The starting design was a nanobody modelled against an addiction module antitoxin, with all three CDRs and part of the framework resting on the target. Every structure and every verdict on binding here came from prediction, not measurement.

Target: MMNEDDESQEFLYTIIPTSIYKKELKKYKKQPKKFDKIEKIVQILMEKGSEGIPFDRYPHLLTGNYKGCMECHIEPDLLLIWKQYEEEKLIILNRVGTHSELFN

Starting nanobody: QVQLQESGGGLVQPGGSLTLSCAASGYTSSLVIMGWFRQAPGKENEGVAAISLDDGITTYADSVKGRFTISRDNAKDTVYLRMNSLKPEDTAIYYCASIDRSASDDSLFKYWGQGTQVTVSS

This is the structural model for those sequences.
């Protein structure tokens, strides 16, 4: 079953949410399916960083106001934006929300 | 409903080039991303390239960076995959797929084409 329980889970990156991210996340805490999906992606970021995000989540670099940040799709219209600092092994969670909320 | 139709596959020698096309038809106004996946014999489906229909931002699998270019037609719901410097390991059925903004299920890429065969062989 969970035969790999003996191995400690290794986290390559420290995750720090912004205050805006924390505010936006609150509405999803009332929506268990969406919250679970968000937390699964954040877990991948913590364990493997941006490179661990599956292709079918459409991970990509942003331009404009979010230049240097990465984005992926948790659902078609539920997005996560973060910035990875590779030397520091740090990921800042910037935003989570719909396309209109994040790019309006 | 959205239909995706691929074209442009074929047989090519190593080092050669092909351009694939994918045309979307039907209720395409809610499509936000189109991309390409491929499946080689005996292997799992893998992502190749994708482009946002809204802002044109692209992403590529590491194995194709610098060799493949995805682009879109601003006037139509069509995307292209220009494949240069083709290698035998690029041999696969290439599938066009798209993400619909309004879908709420777990699968992001909801619509899929039937696939087009690309064979890279001497």
């Amino acid at each position: 079953m969970m035969n790999e329980d003996d191995e400690s889970q290794e986290f390559l990156y420290t995750i720090i949410p912004t205050s805006i991210y924390k505010k936006e996340l609150k509405k999803y805490k009332k929506q268990p399916k969406k919250f679970d999906k968000i937390e699964k992606i954040v877990q991948i970021l913590m364990e493997k960083g941006s490179e661990g995000i599956p292709f079918d989540r459409y991970p990509h670099l942003l331009t404009g106001n979010y230049k240097g940040c990465m984005e992926c799709h948790i659902e078609p219209d539920l997005l996560l934006i973060w910035k990875q600092y590779e030397e520091e092994k740090l990921i800042i969670l910037n935003r989570v929300g719909t396309h209109s909320e994040l790019f309006n | 409903q959205v239909q995706l139709q691929e074209s442009g596959g074929g047989l090519v020698q190593p080092g050669g080039s092909l351009t694939l096309s994918c045309a979307a038809s039907g209720y395409t106004s809610s499509l936000v991303i189109m991309g390409w996946f491929r499946q080689a014999p005996g292997k799992e489906n893998e992502g190749v390239a994708a482009i946002s229909l809204d802002d044109g931002i692209t992403t590529y699998a590491d194995s194709v960076k610098g060799r493949f270019t995805i682009s879109r037609d601003n006037a139509k719901d069509t995307v292209y995959l220009r494949m240069n410097s083709l290698k035998p390991e690029d041999t696969a059925i290439y599938y066009c797929a798209s993400i619909d903004r309004s879908a709420s299920d777990d699968s992001l890429f909801k619509y899929w084409g039937q696939g087009t065969q690309v064979t890279v062989s001497s």

Numbering is sequential along each chain, not an antibody scheme. The nanobody's Ile33 (CDR1) and Ala50, Ser52, Ile57 and Thr59 (CDR2) gathered around target Tyr58, while framework Phe37 lay against target Phe55 and Asp56. In CDR3, Leu108 sat among target Arg57, His73, Glu75 and Pro76, and Asp106 formed a salt bridge with target Lys37. This design was the first template, meaning the best so far, on which each mutant was built.

The predicted change in binding for serine 52 to threonine plus phenylalanine 109 to tyrosine was a large decrease. Ser52 had made a backbone hydrogen bond to target Tyr58, and CDR3's Phe109 had rested against target Asp56. The additions were only a methyl and a hydroxyl, but the mutant could not be placed reliably, so neither could be singled out.

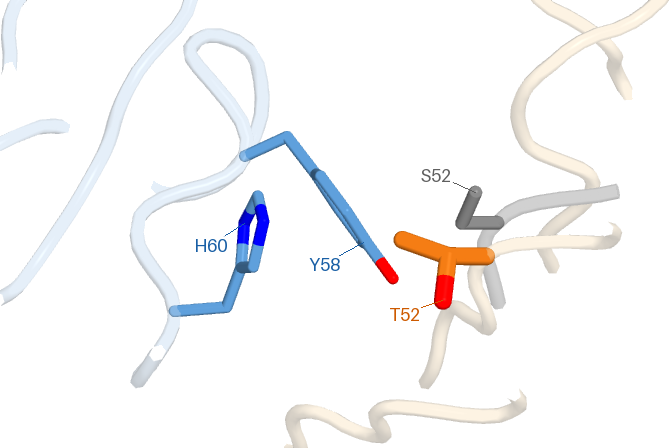
Serine 52 to threonine beside target Tyr58 and His60, with the old side chain gray, the new one orange and target residues blue. The close-ups each come from a single predicted structure, whose polar contacts are dashed; the discussion ignores those that don't recur across predictions.

When it came to aspartate 54 to serine, leucine 108 to isoleucine and phenylalanine 109 to lysine, predicted binding got much worse. CDR2's Asp54 had no steady contact, whereas the other two lay in the interface. Trading an aromatic ring for a flexible, charged chain may have hurt despite the nearby target Asp56, though there was no trustworthy pose to check.

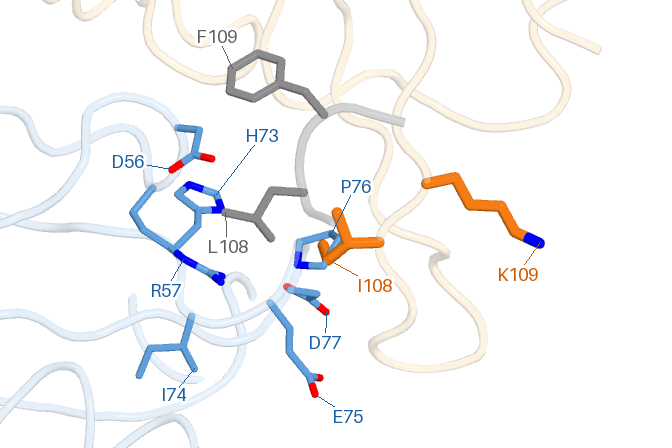
Leucine 108 to isoleucine and phenylalanine 109 to lysine, laid onto the template's pose near target Asp56, Arg57 and His73.

Modelled binding with isoleucine 33 to arginine and aspartate 54 to glutamate worsened sharply. Ile33 had touched target Tyr58 and His73, and a long, charged arginine plausibly fitted poorly there. The mutant found no convincing placement, and the glutamate could not be cleared of blame.

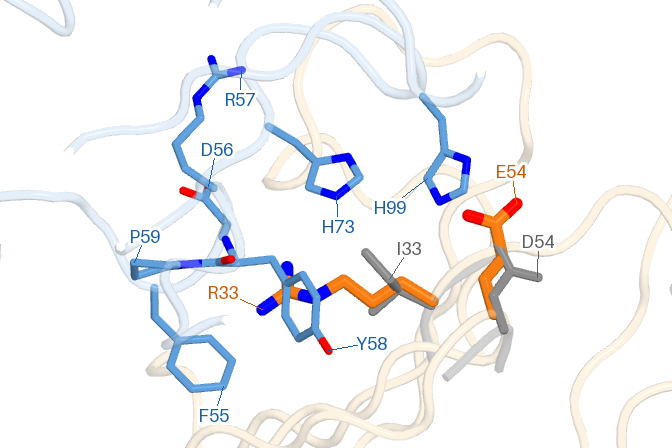
Isoleucine 33 to arginine and aspartate 54 to glutamate, laid onto the template's pose near target Tyr58 and His73.

For valine 32 to isoleucine with isoleucine 33 to valine, the prediction was an increase in binding. Position 32, previously without a steady contact, now grazed target His73 and Pro76, while the smaller Val33 kept target Tyr58 and let go of His73. Shifting one carbon's worth of bulk along CDR1 may have eased the fit. This mutant became the template.

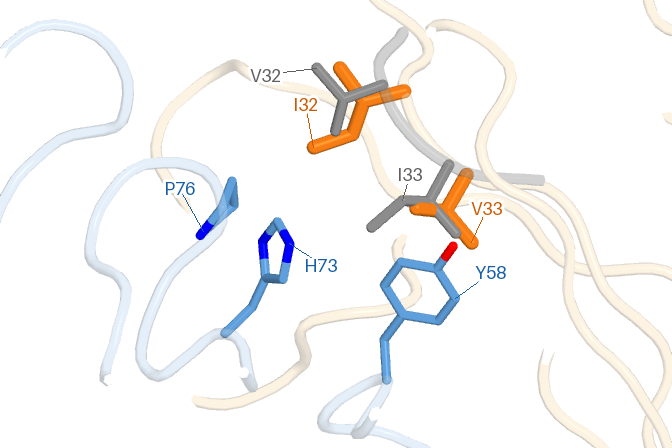
Valine 32 to isoleucine and isoleucine 33 to valine, with target Tyr58, His73 and Pro76.

As for serine 52 to arginine and aspartate 100 to asparagine, expected binding stayed about where it was. Arg52 retained the contacts with target Tyr58, adding a salt bridge to target Glu71 and a hydrogen bond to target His73. Position 100 brushed target Pro76 either way. The cost of desolvating and ordering an arginine may have offset the new bonds, and the template was unchanged.

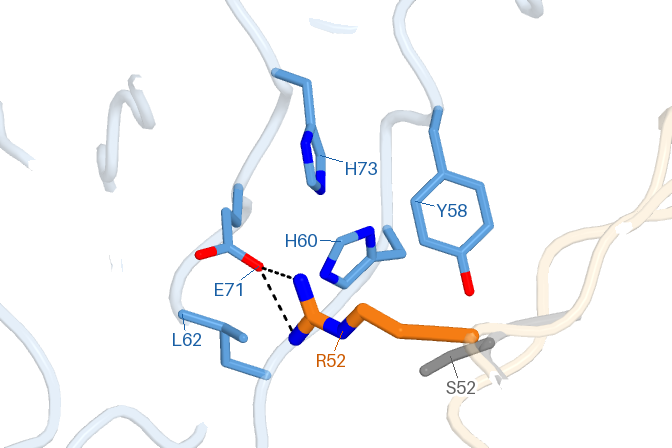
Serine 52 to arginine, with target Tyr58, Glu71 and His73.

Predicted binding with isoleucine 51 to valine and leucine 108 to lysine fell steeply. Ile51 had only skimmed target Tyr58, making the well-surrounded position 108 the likelier cause. Lysine would bring a positive charge near target Arg57 as well as Glu75, but no dependable pose emerged to show the effect.

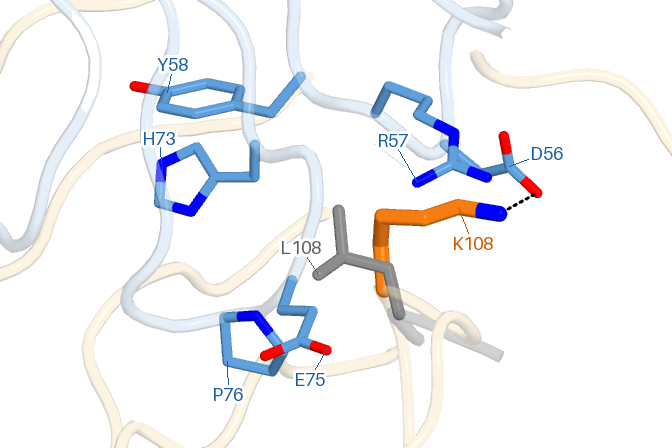
Leucine 108 to lysine among target Arg57, His73, Glu75 and Pro76.

The computed effect of alanine 50 to threonine, threonine 59 to proline and serine 102 to alanine was a large loss of binding. Ala50 and Thr59 had both lain against target Phe55 and Tyr58, and Thr59 had hydrogen-bonded to the backbone of target Pro59. Ser102 had scarcely reached target Pro76. Crowding at 50 or a proline-distorted strand could explain it, although the mutant's placement was uncertain.

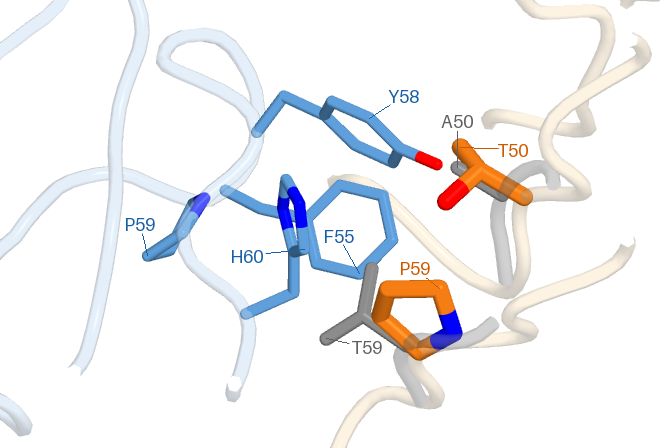
Threonine 59 to proline and alanine 50 to threonine, beside target Phe55, Tyr58 and Pro59.

When it came to isoleucine 57 to phenylalanine and leucine 108 to phenylalanine, modelled binding got far worse. Ile57 had contacted target His60 and made a backbone hydrogen bond to target Tyr58. Either ring may have been too bulky, particularly in the close surroundings of 108, but no reliable complex was obtained.

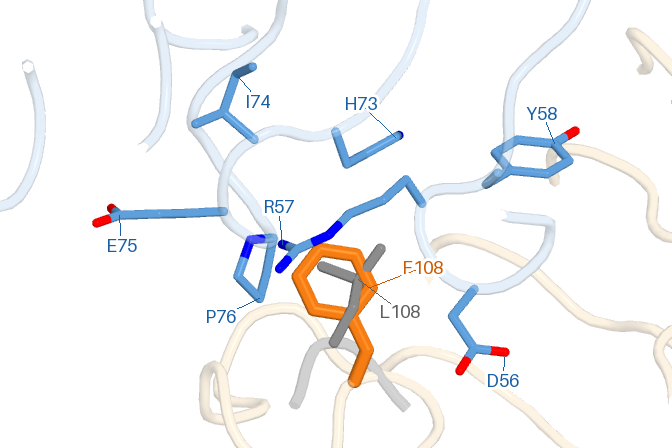
Leucine 108 to phenylalanine, with target Arg57, His73, Glu75 and Pro76.

Binding with serine 52 to leucine, threonine 59 to valine and phenylalanine 109 to tyrosine was predicted to worsen greatly, again without a credible pose. Valine has threonine's shape but no hydroxyl, which probably cost the bond to target Pro59. Tyr109 had now appeared in two heavy losses, though always alongside a substitution at 52.

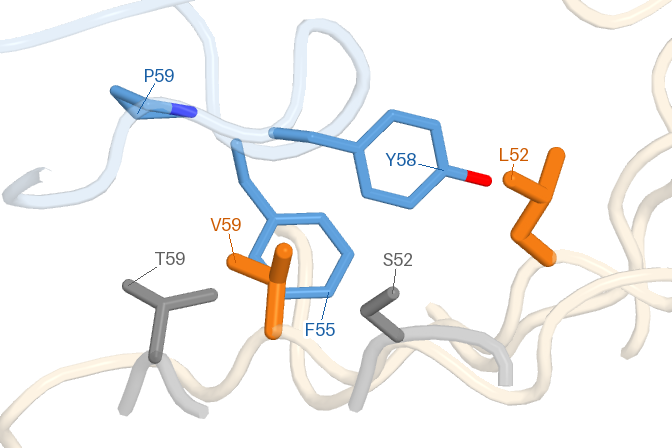
Threonine 59 to valine and serine 52 to leucine, near target Phe55, Tyr58 and Pro59.

The predicted change for valine 33 to alanine with serine 104 to glutamate was a decrease in binding. Ala33 still reached target Tyr58, and position 104 had no steady partner before or after. Elsewhere, Ile99 left target Pro76 for Tyr58, and Leu108 lost target Glu75. Alanine may have been too small to support the neighbouring CDR3 packing.

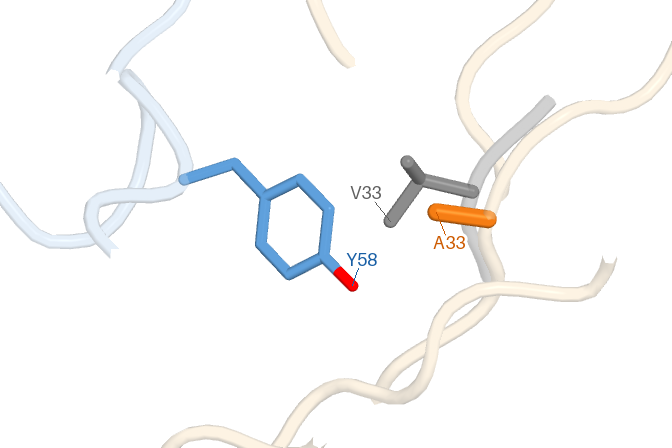
Valine 33 to alanine beside target Tyr58.

With aspartate 105 to glycine, leucine 108 to isoleucine and lysine 110 to asparagine, computed binding got better. Ile108 kept target Arg57, His73 and Glu75 but released Pro76. Gly105 added light touches on target Glu75 and Pro76 to the one on Lys37, and Asn110 newly grazed Pro76. Arg101 picked up target Asp77, a contact it had also made at the start, and target His99. Meanwhile, Ser52 lost its packing against target Tyr58, and Thr59 its hydrogen bond. Glycine may have let CDR3 resettle, but no substitution was isolated. All three entered the template.

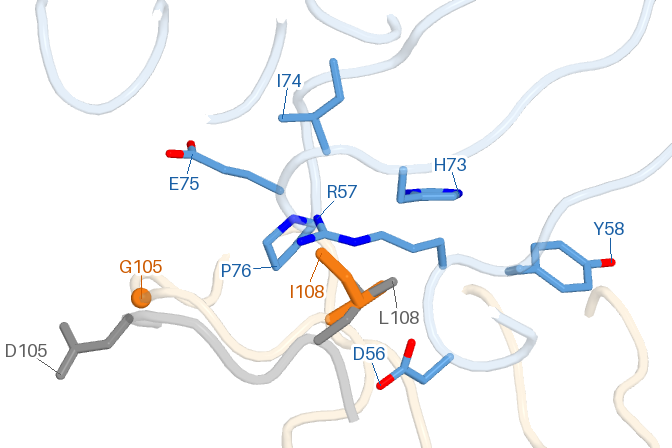
Leucine 108 to isoleucine and aspartate 105 to glycine, with target Arg57, His73, Glu75 and Pro76.

Expected binding with alanine 103 to arginine and isoleucine 108 back to leucine worsened. Leucine regained target Pro76, Asp106 added a backbone hydrogen bond to target Arg57, and position 103 still only brushed Pro76. These contacts did not explain the loss.

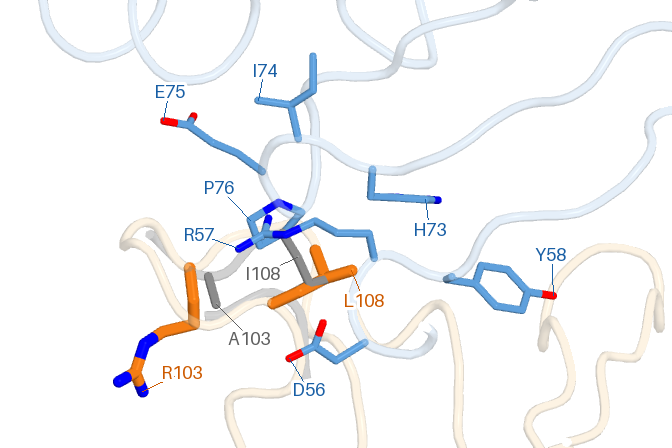
Isoleucine 108 to leucine and alanine 103 to arginine, near target Arg57, Glu75 and Pro76.

For alanine 50 to valine plus arginine 101 to histidine, the prediction was a large decrease in binding. Val50 still met target Phe55 and Tyr58, but Ile57 lost its hold on target Tyr58 and His60, and Thr59 came away from Tyr58. His101 kept target Asp77 without reaching target His99. The losses across CDR2 suggested that valine had wedged it outward, though histidine may have contributed.

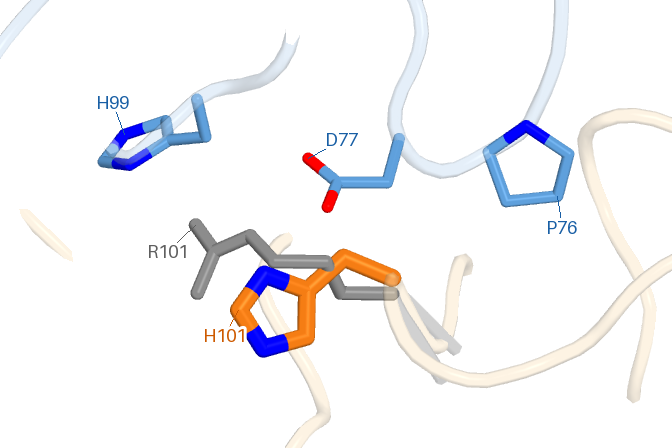
Arginine 101 to histidine, with target Pro76, Asp77 and His99.

When it came to alanine 103 to valine and serine 104 to aspartate, predicted binding got better. Val103 skimmed target Pro76 as alanine had, and Asp104, like serine, made no lasting contact. The contacts offered no explanation, leaving loop shape or longer-range electrostatics as guesses. Both substitutions were carried forward.

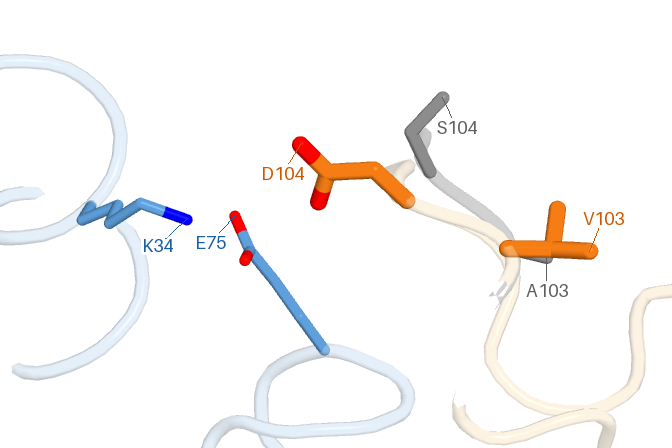
Alanine 103 to valine and serine 104 to aspartate, with target Lys34 and Glu75.

Modelled binding with arginine 101 to isoleucine and aspartate 104 to alanine held roughly steady. Ile101 kept target Asp77 but not His99, and position 104 remained unengaged. Phe109 gained target Tyr58 while Ile108 lost target Arg57, perhaps an even trade. A positive charge at 101 seemed dispensable, but the template stayed as it was.

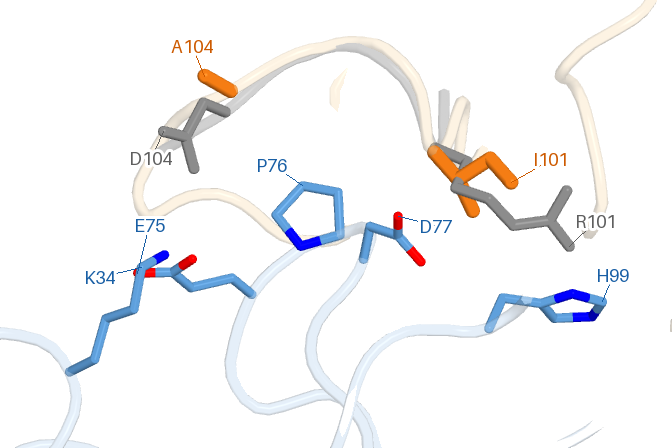
Arginine 101 to isoleucine and aspartate 104 to alanine, with target Lys34, Asp77 and His99.

The computed change for arginine 101 to aspartate with isoleucine 108 to valine was a decrease in binding. Where arginine had lain against target Asp77 and His99, aspartate put a negative charge beside Asp77. Val108 kept isoleucine's partners, so repulsion was the likelier cause, although the smaller side chain may also have mattered.

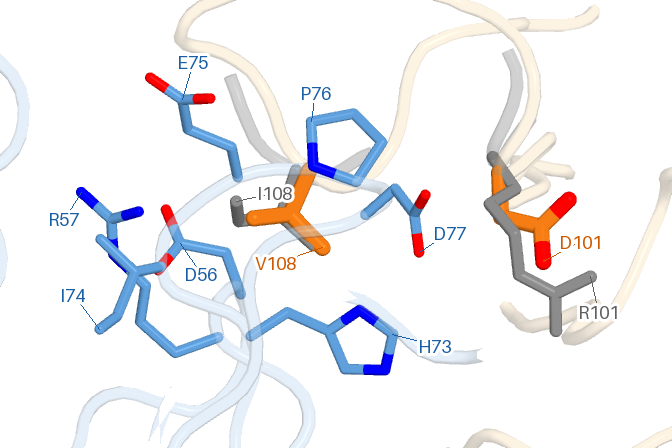
Isoleucine 108 to valine and arginine 101 to aspartate, with target Arg57, His73, Glu75 and Asp77.

The best design overall therefore carried Ile32, Val33, Val103, Asp104, Gly105, Ile108 and Asn110. It had a confidently modelled interface and was predicted to bind far better than the start.

Final nanobody: QVQLQESGGGLVQPGGSLTLSCAASGYTSSLIVMGWFRQAPGKENEGVAAISLDDGITTYADSVKGRFTISRDNAKDTVYLRMNSLKPEDTAIYYCASIDRSVDGDSIFNYWGQGTQVTVSS

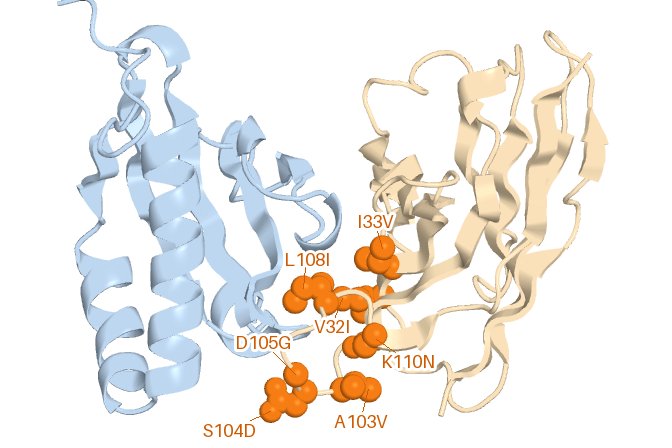
The final complex, with the target pale blue, the nanobody pale orange and side chains that differ from the start as orange spheres.

Taken together, the predictions favored compact side chains around target Phe55 and Tyr58: valine at 33 paired with isoleucine at 32, alanine at 50 and threonine at 59. Framework Phe37, never varied, and backbone hydrogen bonds from positions 52 and 57 completed that patch. In CDR3, they favored a branched aliphatic residue at 108 against target Arg57, His73 and Glu75, best as isoleucine alongside Gly105 and Asn110. The best design also kept Ile99 on target Tyr58, Phe109 on target Asp56 and the salt bridge from Asp106 to target Lys37. Either arginine or isoleucine served at 101, and Val103 with Asp104 helped from the periphery.

The predictions went against mutants with arginine or alanine at 33, extra bulk at 50, lysine or a ring at 108, an acid facing target Asp77, or replacements for Thr59 or Phe109. Since substitutions always came in groups, each of those warnings is an inference. Extra contacts alone did not ensure better predicted binding, and the gains came from modest reshaping of CDR1 and CDR3.